The target was the ribonuclease P protein component from Dermabacteraceae.

Target sequence: MIVHLAVLSSPEVKRIQEEPRVGFVVSKKVGNSVVRSRTKRRLREIMRARLDSLPAYASVIVRTRAGINEIDHDTLVGEVDSALASALRKLERRTAKKEGAQG

Starting nanobody, numbered sequentially along the chain: QVQLQESGGGLVQAGGSLRLSCAASGRTDNLFAMAWFRQTPGKEREFVAAIYWKSGVTLYADSVKGRLTISRGNAKNTVSLQMNVLKPDDTAVYYCAAKLVSGYTSERYWGQGTQVTVSS

All structures and effects on binding described here came from a structure prediction model, and none was measured in a laboratory.

## Mutant 1: V57H

The CDR2 mutation V57H made the nanobody far less likely to bind, by the model, than the starting design, which served as the first reference. V57 had rested against L88, R89 and E92 on a target helix, whereas the mutant could not be placed reliably. The larger, more polar imidazole probably fitted poorly into a site suited to a compact hydrophobic group.

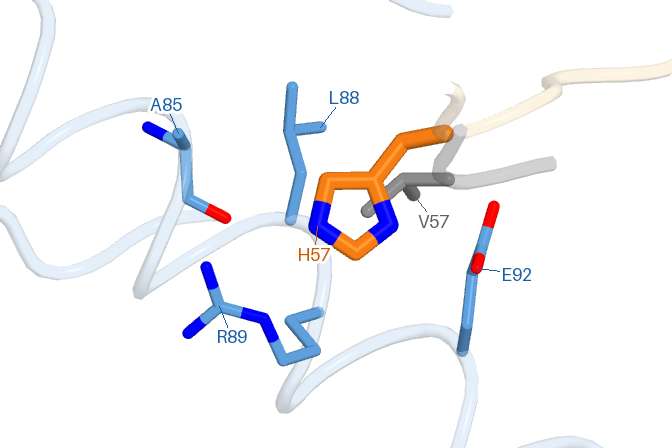
V57H is shown with the old side chain in gray, the new one in orange, and target residues A85, L88, R89 and E92 in blue. In every panel, a dashed line is a polar contact in that particular model; only those that persist from model to model count as bonds in the text.

## Mutant 2: Y52R and Y104R

Together, Y52R in CDR2 and Y104R in CDR3 were expected to hurt binding severely. Y52 had hydrogen-bonded to the backbone of target S53 and packed against S53, L54 and L88, while Y104 had covered target E45, I46 and H73. No dependable complex emerged. Exchanging two rings for flexible cations may have cost packing, although their effects could not be separated here.

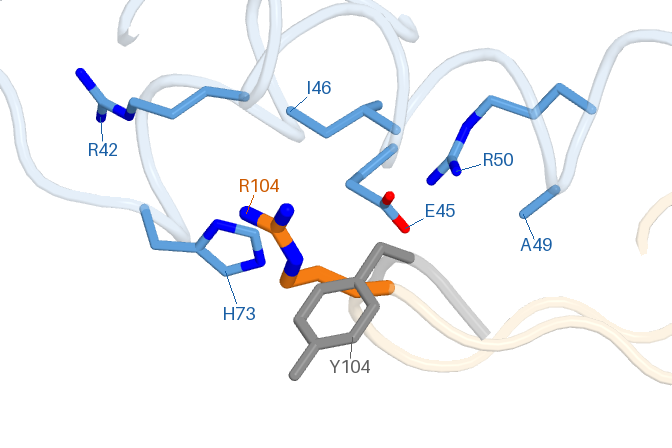
Y104R is overlaid on the earlier design's pose, near target E45, I46 and H73.

## Mutant 3: T58D

T58D lowered the modelled likelihood of binding. In the reference, this CDR2 threonine held target E92 through both backbone and side-chain hydrogen bonds. The mutant's position was uncertain, plausibly because aspartate replaced a hydroxyl donor with a negative charge facing the glutamate.

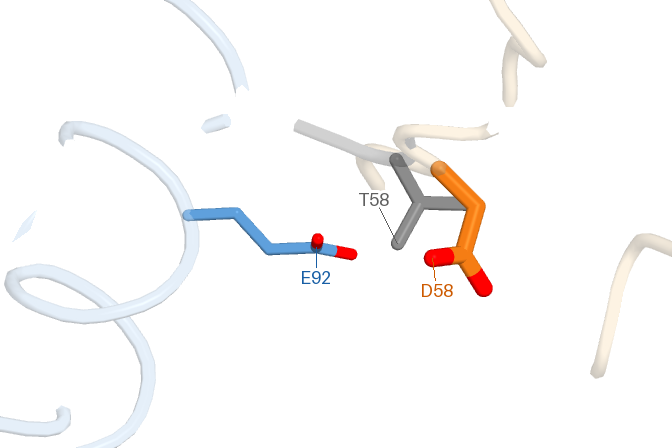
T58D is shown beside target E92.

## Mutant 4: L59D

With L59D in CDR2, the model judged binding less likely. Leucine had spanned target P55, L91 and E92, but aspartate reached only P55. Elsewhere, binder Y52 gained contact with target P55, binder K54 met target A85, and the backbone of binder S55 bonded to target R89. These gains apparently did not repay the loss of nonpolar contact between the target's loop and helix.

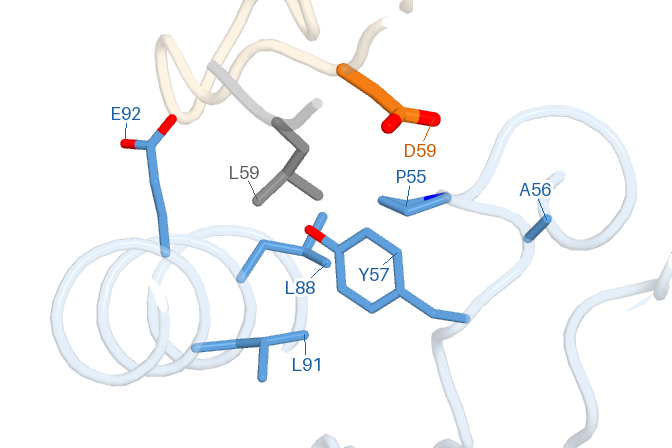
L59D is shown among target residues including P55, L91 and E92.

## Mutant 5: G56R and Y104R

Combining G56R with Y104R was expected to make little difference, and the starting design remained the reference. Binder position 56 only grazed target E92 before and after. R104 kept the tyrosine's contacts with target E45, I46 and H73 and added a salt bridge to E45, while binder L59 lost contact with target L91. The tolerance of Y104R here suggested that Y52R had been the main liability in mutant 2.

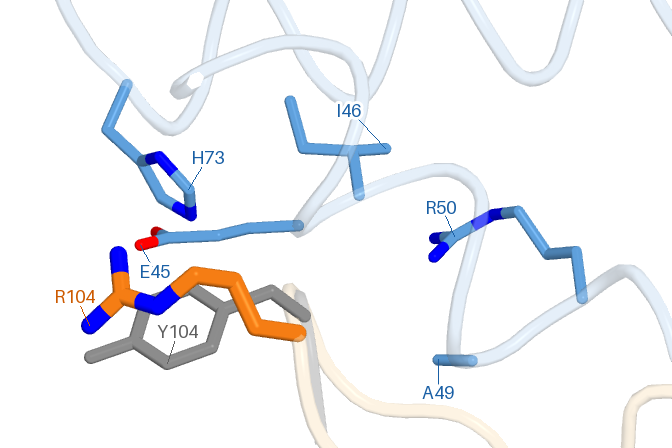
Y104R is shown with target E45, I46, A49, R50 and H73.

## Mutant 6: K99V and Y104M

The CDR3 mutations K99V and Y104M were expected to help, and both were carried into a new reference. V99 gave up the lysine's salt bridge with target D52 and instead packed against D52 and S53. M104 retained the contacts with target E45, I46 and H73, and binder framework residue F47 gained one with target Y57. Close nonpolar packing may have been worth more than the ion pair, but neither mutation was tested alone.

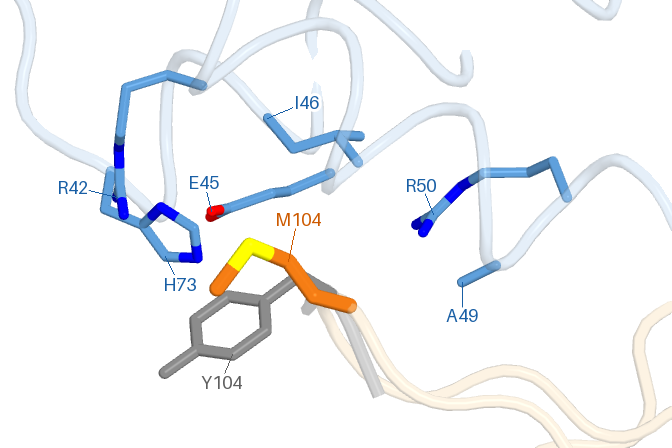
Y104M is shown near target residues including E45, I46 and H73.

## Mutant 7: G56L

G56L left the nanobody less likely to bind than the new reference, by the model. Leucine, like glycine, made only marginal contact with target E92, so the contacts did not explain the decline. A loss of backbone freedom in CDR2 was one possibility.

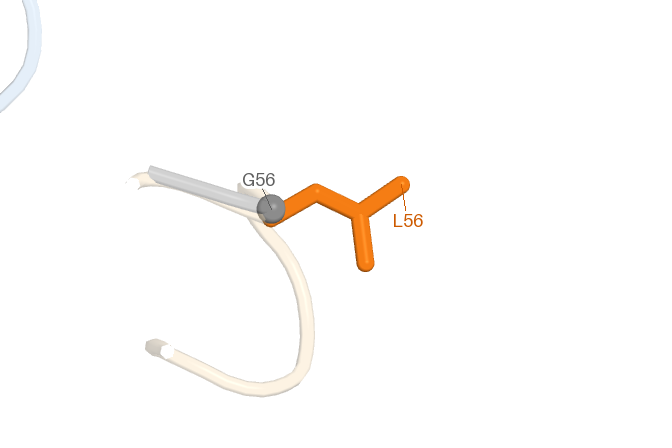
G56L is shown with no target residue close enough to be drawn.

## Mutant 8: G103L and S106T

A large loss in predicted binding followed the CDR3 mutations G103L and S106T. The backbone of G103 had hydrogen-bonded to target R50, and S106 had lain against target A49 and bonded to its backbone. The model found no convincing arrangement for the mutant. Added bulk at either small residue could have kept the loop from approaching the target helix.

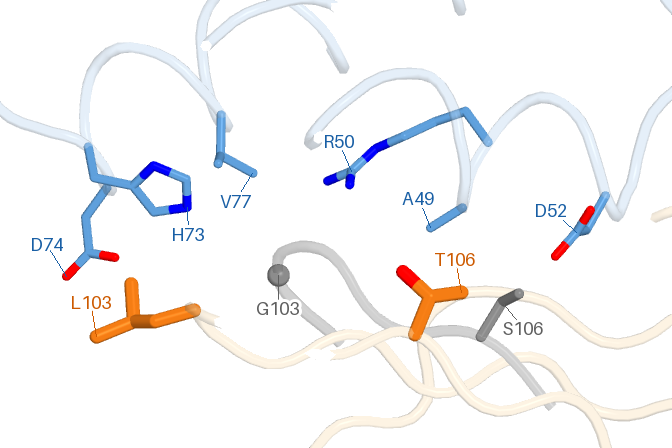
S106T and G103L are shown near target residues including A49, R50 and D52.

## Mutant 9: V57P and V101G

Pairing V57P with V101G was expected to hurt greatly. V57 had contacted target L88, R89 and E92, and V101 in CDR3 had leaned on target R50. Without the two valines, the binding mode was unresolved. Proline restricts the backbone and glycine removes the packing side chain, so either could have been responsible.

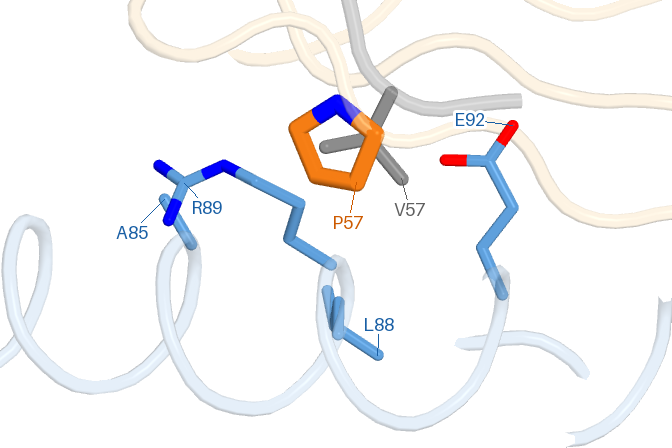
V57P is shown with target A85, L88, R89 and E92.

## Mutant 10: G56R and T105W

The mutant carrying G56R and T105W was much less likely to bind, by the model. G56 had merely brushed target E92, as T105 had target A49, yet the mutant had no reliable placement. Because G56R had been tolerated in mutant 5, suspicion fell on the bulky tryptophan, although the different backgrounds left this uncertain.

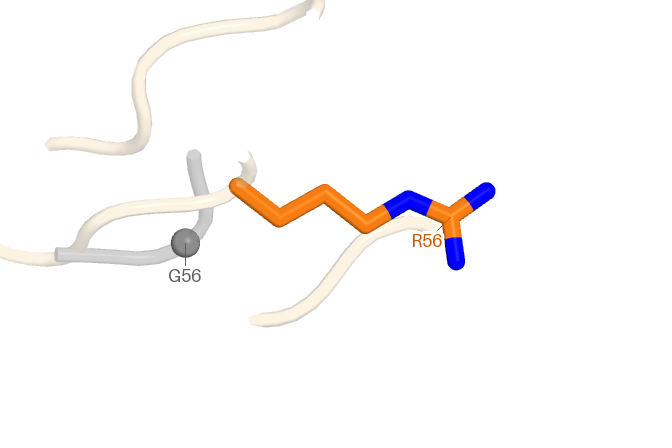
G56R is shown without target residues, none being near enough to draw.

## Mutant 11: L59V

L59V was expected to hurt binding badly. The leucine had bridged target P55, L91 and E92, and the model could not position the valine mutant with confidence. Valine is hydrophobic but shorter, and it branches nearer the backbone. Taken with L59D, the result suggested that this site depended on leucine's reach and shape.

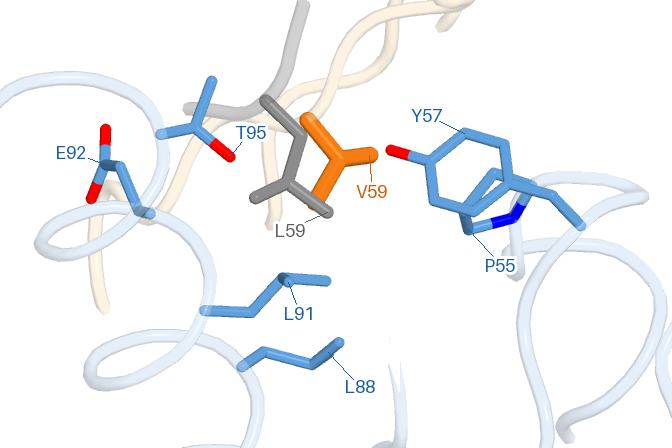
L59V is shown among target residues including P55, L91 and E92.

## Mutant 12: Y52W

By the model, Y52W made binding far less likely. Tryptophan still packed against target S53 and L88 and added L54, but its hydrogen bond went to the side chain of S53 instead of the backbone. Binder L59 also lost contact with target E92. The larger ring appeared to sacrifice a well-placed hydroxyl and disturb neighbouring packing.

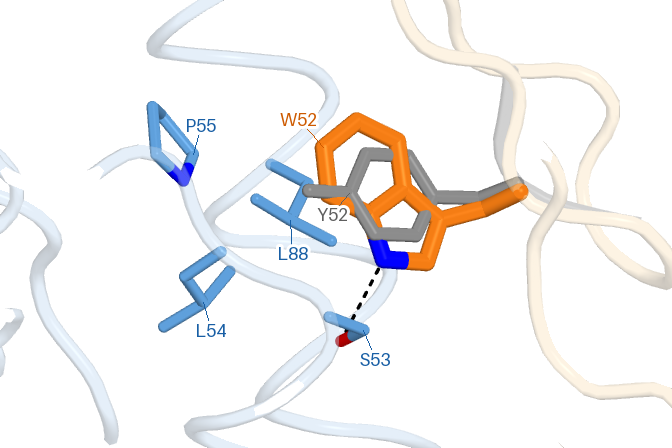
Y52W is shown with target S53, L54, P55 and L88.

## Mutant 13: T58R and S106M

Introducing T58R with S106M sharply reduced the predicted likelihood of binding. T58 had hydrogen-bonded to target E92 and S106 to the backbone of target A49, and no trustworthy complex was obtained without them. Although arginine could in principle pair with E92, both mutations replaced a short hydroxyl-bearing side chain with a long one, which these close contacts may not have accommodated.

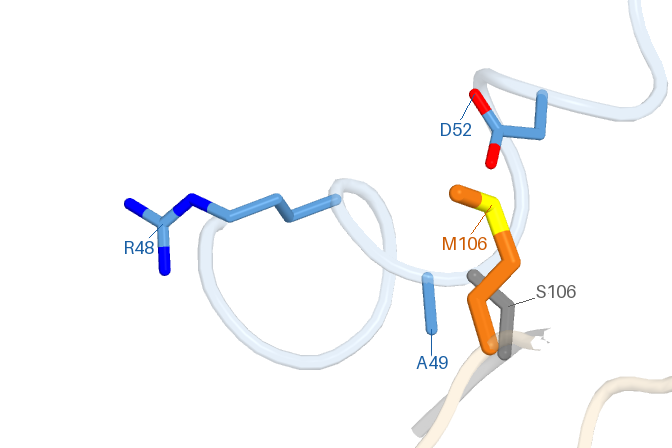
S106M is overlaid on the earlier design's pose, beside target R48, A49 and D52.

## Mutant 14: Y52F and V99K

Y52F, combined with the reversion V99K, was expected to do considerable harm. F52 packed against target S53, L54 and L88 but lacked the hydroxyl that had bonded to the S53 backbone. K99 regained its salt bridge with target D52 and bonded to the backbone of target A49, while binder F47 and Y60 both lost hold of target Y57. The lysine's polar contacts seemed insufficient to offset these losses, though neither mutation could be blamed alone.

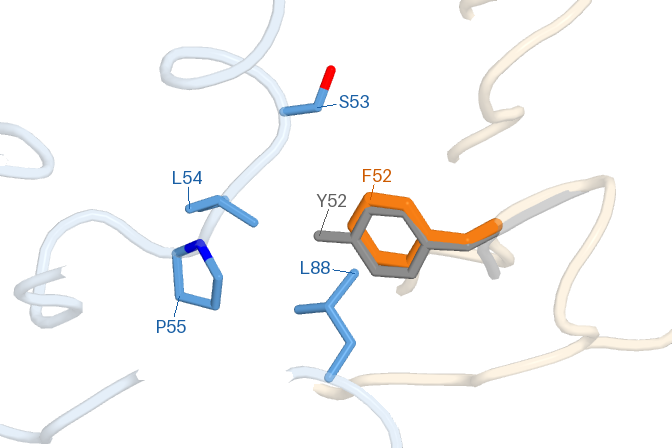
Y52F is shown with target S53, L54, P55 and L88.

## Mutant 15: S55D

The model rated the CDR2 mutant S55D much less likely to bind. The backbone of S55 had hydrogen-bonded to target R89, and the mutant's orientation could not be established. An acid near arginine might have seemed favourable, so the contacts offered no clear explanation. Aspartate may have altered the turn that presented the backbone.

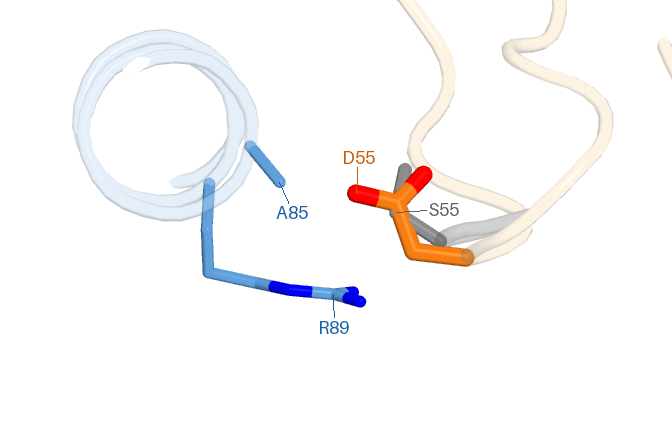
S55D is overlaid on the earlier design's pose, next to target A85 and R89.

## Mutant 16: L59Y and S106I

L59Y and S106I together were expected to hurt substantially. They replaced the leucine lying against target P55, L91 and E92 and the serine bonded to target A49, leaving no well-defined complex. Crowding at either site, or loss of the serine hydroxyl, could have accounted for the result.

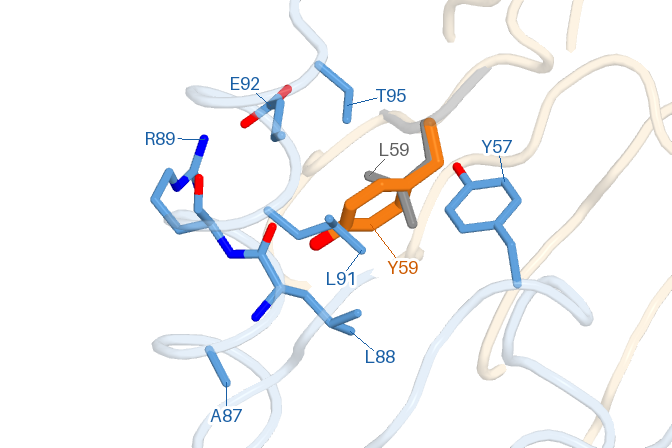
L59Y is overlaid on the earlier design's pose, near target L88, L91 and E92.

## Mutant 17: A33N

A33N in CDR1 made binding more likely, by the model, and this mutant became the reference. Alanine had scarcely reached target S53, whereas asparagine packed against it and hydrogen-bonded to its backbone. The small amide apparently filled unused space and added a polar anchor on a residue already held by binder Y52.

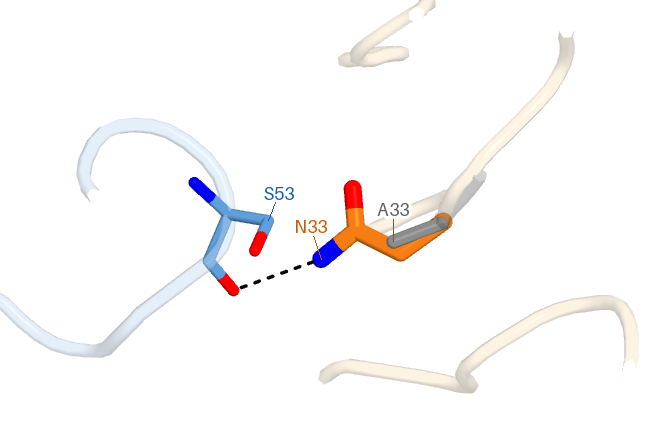
A33N is shown beside target S53.

## Mutant 18: N33H

At the same position, N33H was expected to hurt markedly. Histidine still touched target S53 but lost the backbone hydrogen bond. Binder F47 also separated from target P55, and binder V99 from target S53. The rigid ring probably could not reproduce the amide's geometry and loosened the fit along this stretch of the target.

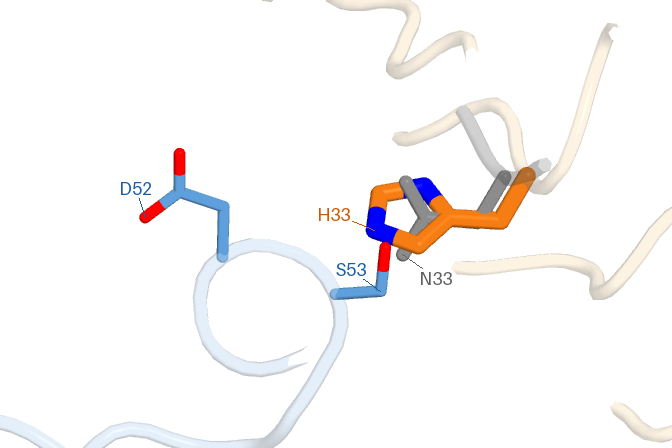
N33H is shown with target D52 and S53.

## Mutant 19: F32Y and G56L

F32Y in CDR1 and G56L in CDR2 were jointly expected to help, and both were retained. Y32 kept the ring's contacts with target R50 and S53, lost that with L84, and formed a hydrogen bond to target D81. L56 remained at the fringe of target E92. Since G56L alone had been unfavourable in an earlier background, the new hydroxyl was the likelier source of the gain, but F32Y was never isolated.

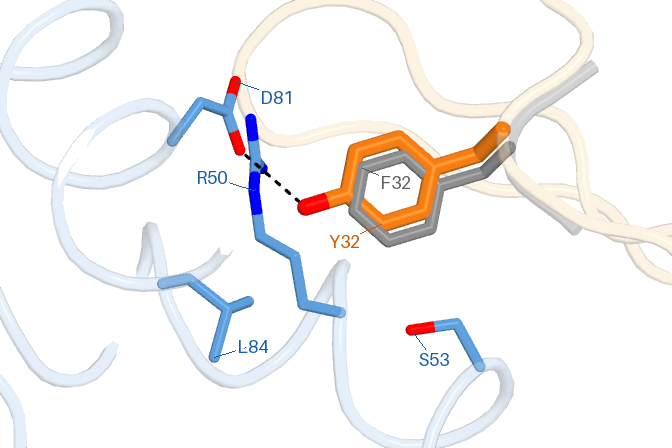
F32Y is shown with target R50, S53, D81 and L84.

## The final design and the target's preferences

Mutant 19 was the best design overall and was far more likely to bind, by the model, than the starting nanobody. It carried F32Y, A33N, G56L, K99V and Y104M.

Final sequence: QVQLQESGGGLVQAGGSLRLSCAASGRTDNLYNMAWFRQTPGKEREFVAAIYWKSLVTLYADSVKGRLTISRGNAKNTVSLQMNVLKPDDTAVYYCAAVLVSGMTSERYWGQGTQVTVSS

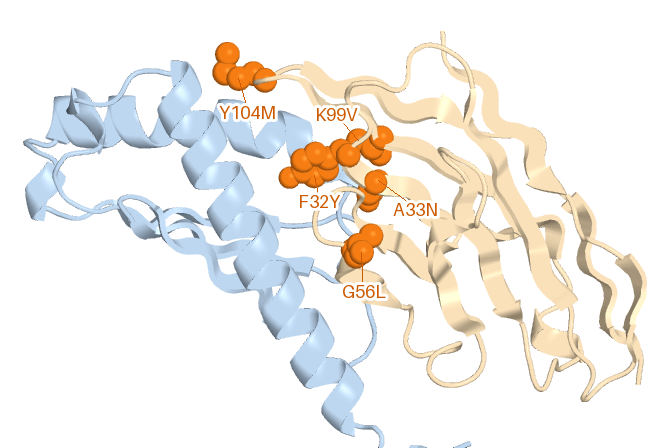
The final complex is shown with the target in pale blue, the binder in pale orange, and side chains that differ from the start as orange spheres.

The predictions favoured a binder that enclosed the target segment from A49 to Y57 and hydrogen-bonded to its backbone. Around target S53, this meant a small amide at binder position 33, tyrosine at 52 and, in the best combination, a compact valine at 99 and a tyrosine at 32 that also reached target D81. Binder R108 supplied a salt bridge to target D52, while framework residues F47 and Y60 engaged the adjoining target loop.

Against the target helix bearing L88 to E92, the model preferred the original CDR2 residues: serine at 55, a small branched valine at 57, threonine's hydroxyl at 58 and leucine's reach at 59. In CDR3, it favoured keeping G103 and S106 small beside target R50 and A49, although these were changed only in double mutants. Binder position 104 was more permissive, with tyrosine, arginine and methionine each able to cover target E45, I46 and H73.

The predictions argued against aspartate at binder positions 55, 58 and 59, histidine at 33 or 57, and added bulk on either side of 104. Even the conservative changes L59V and Y52W were strongly disfavoured, and no mutant that gained a salt bridge improved on its reference. What the model favoured was preserving the close fit of CDR2 while adding packing and hydrogen bonds around target S53.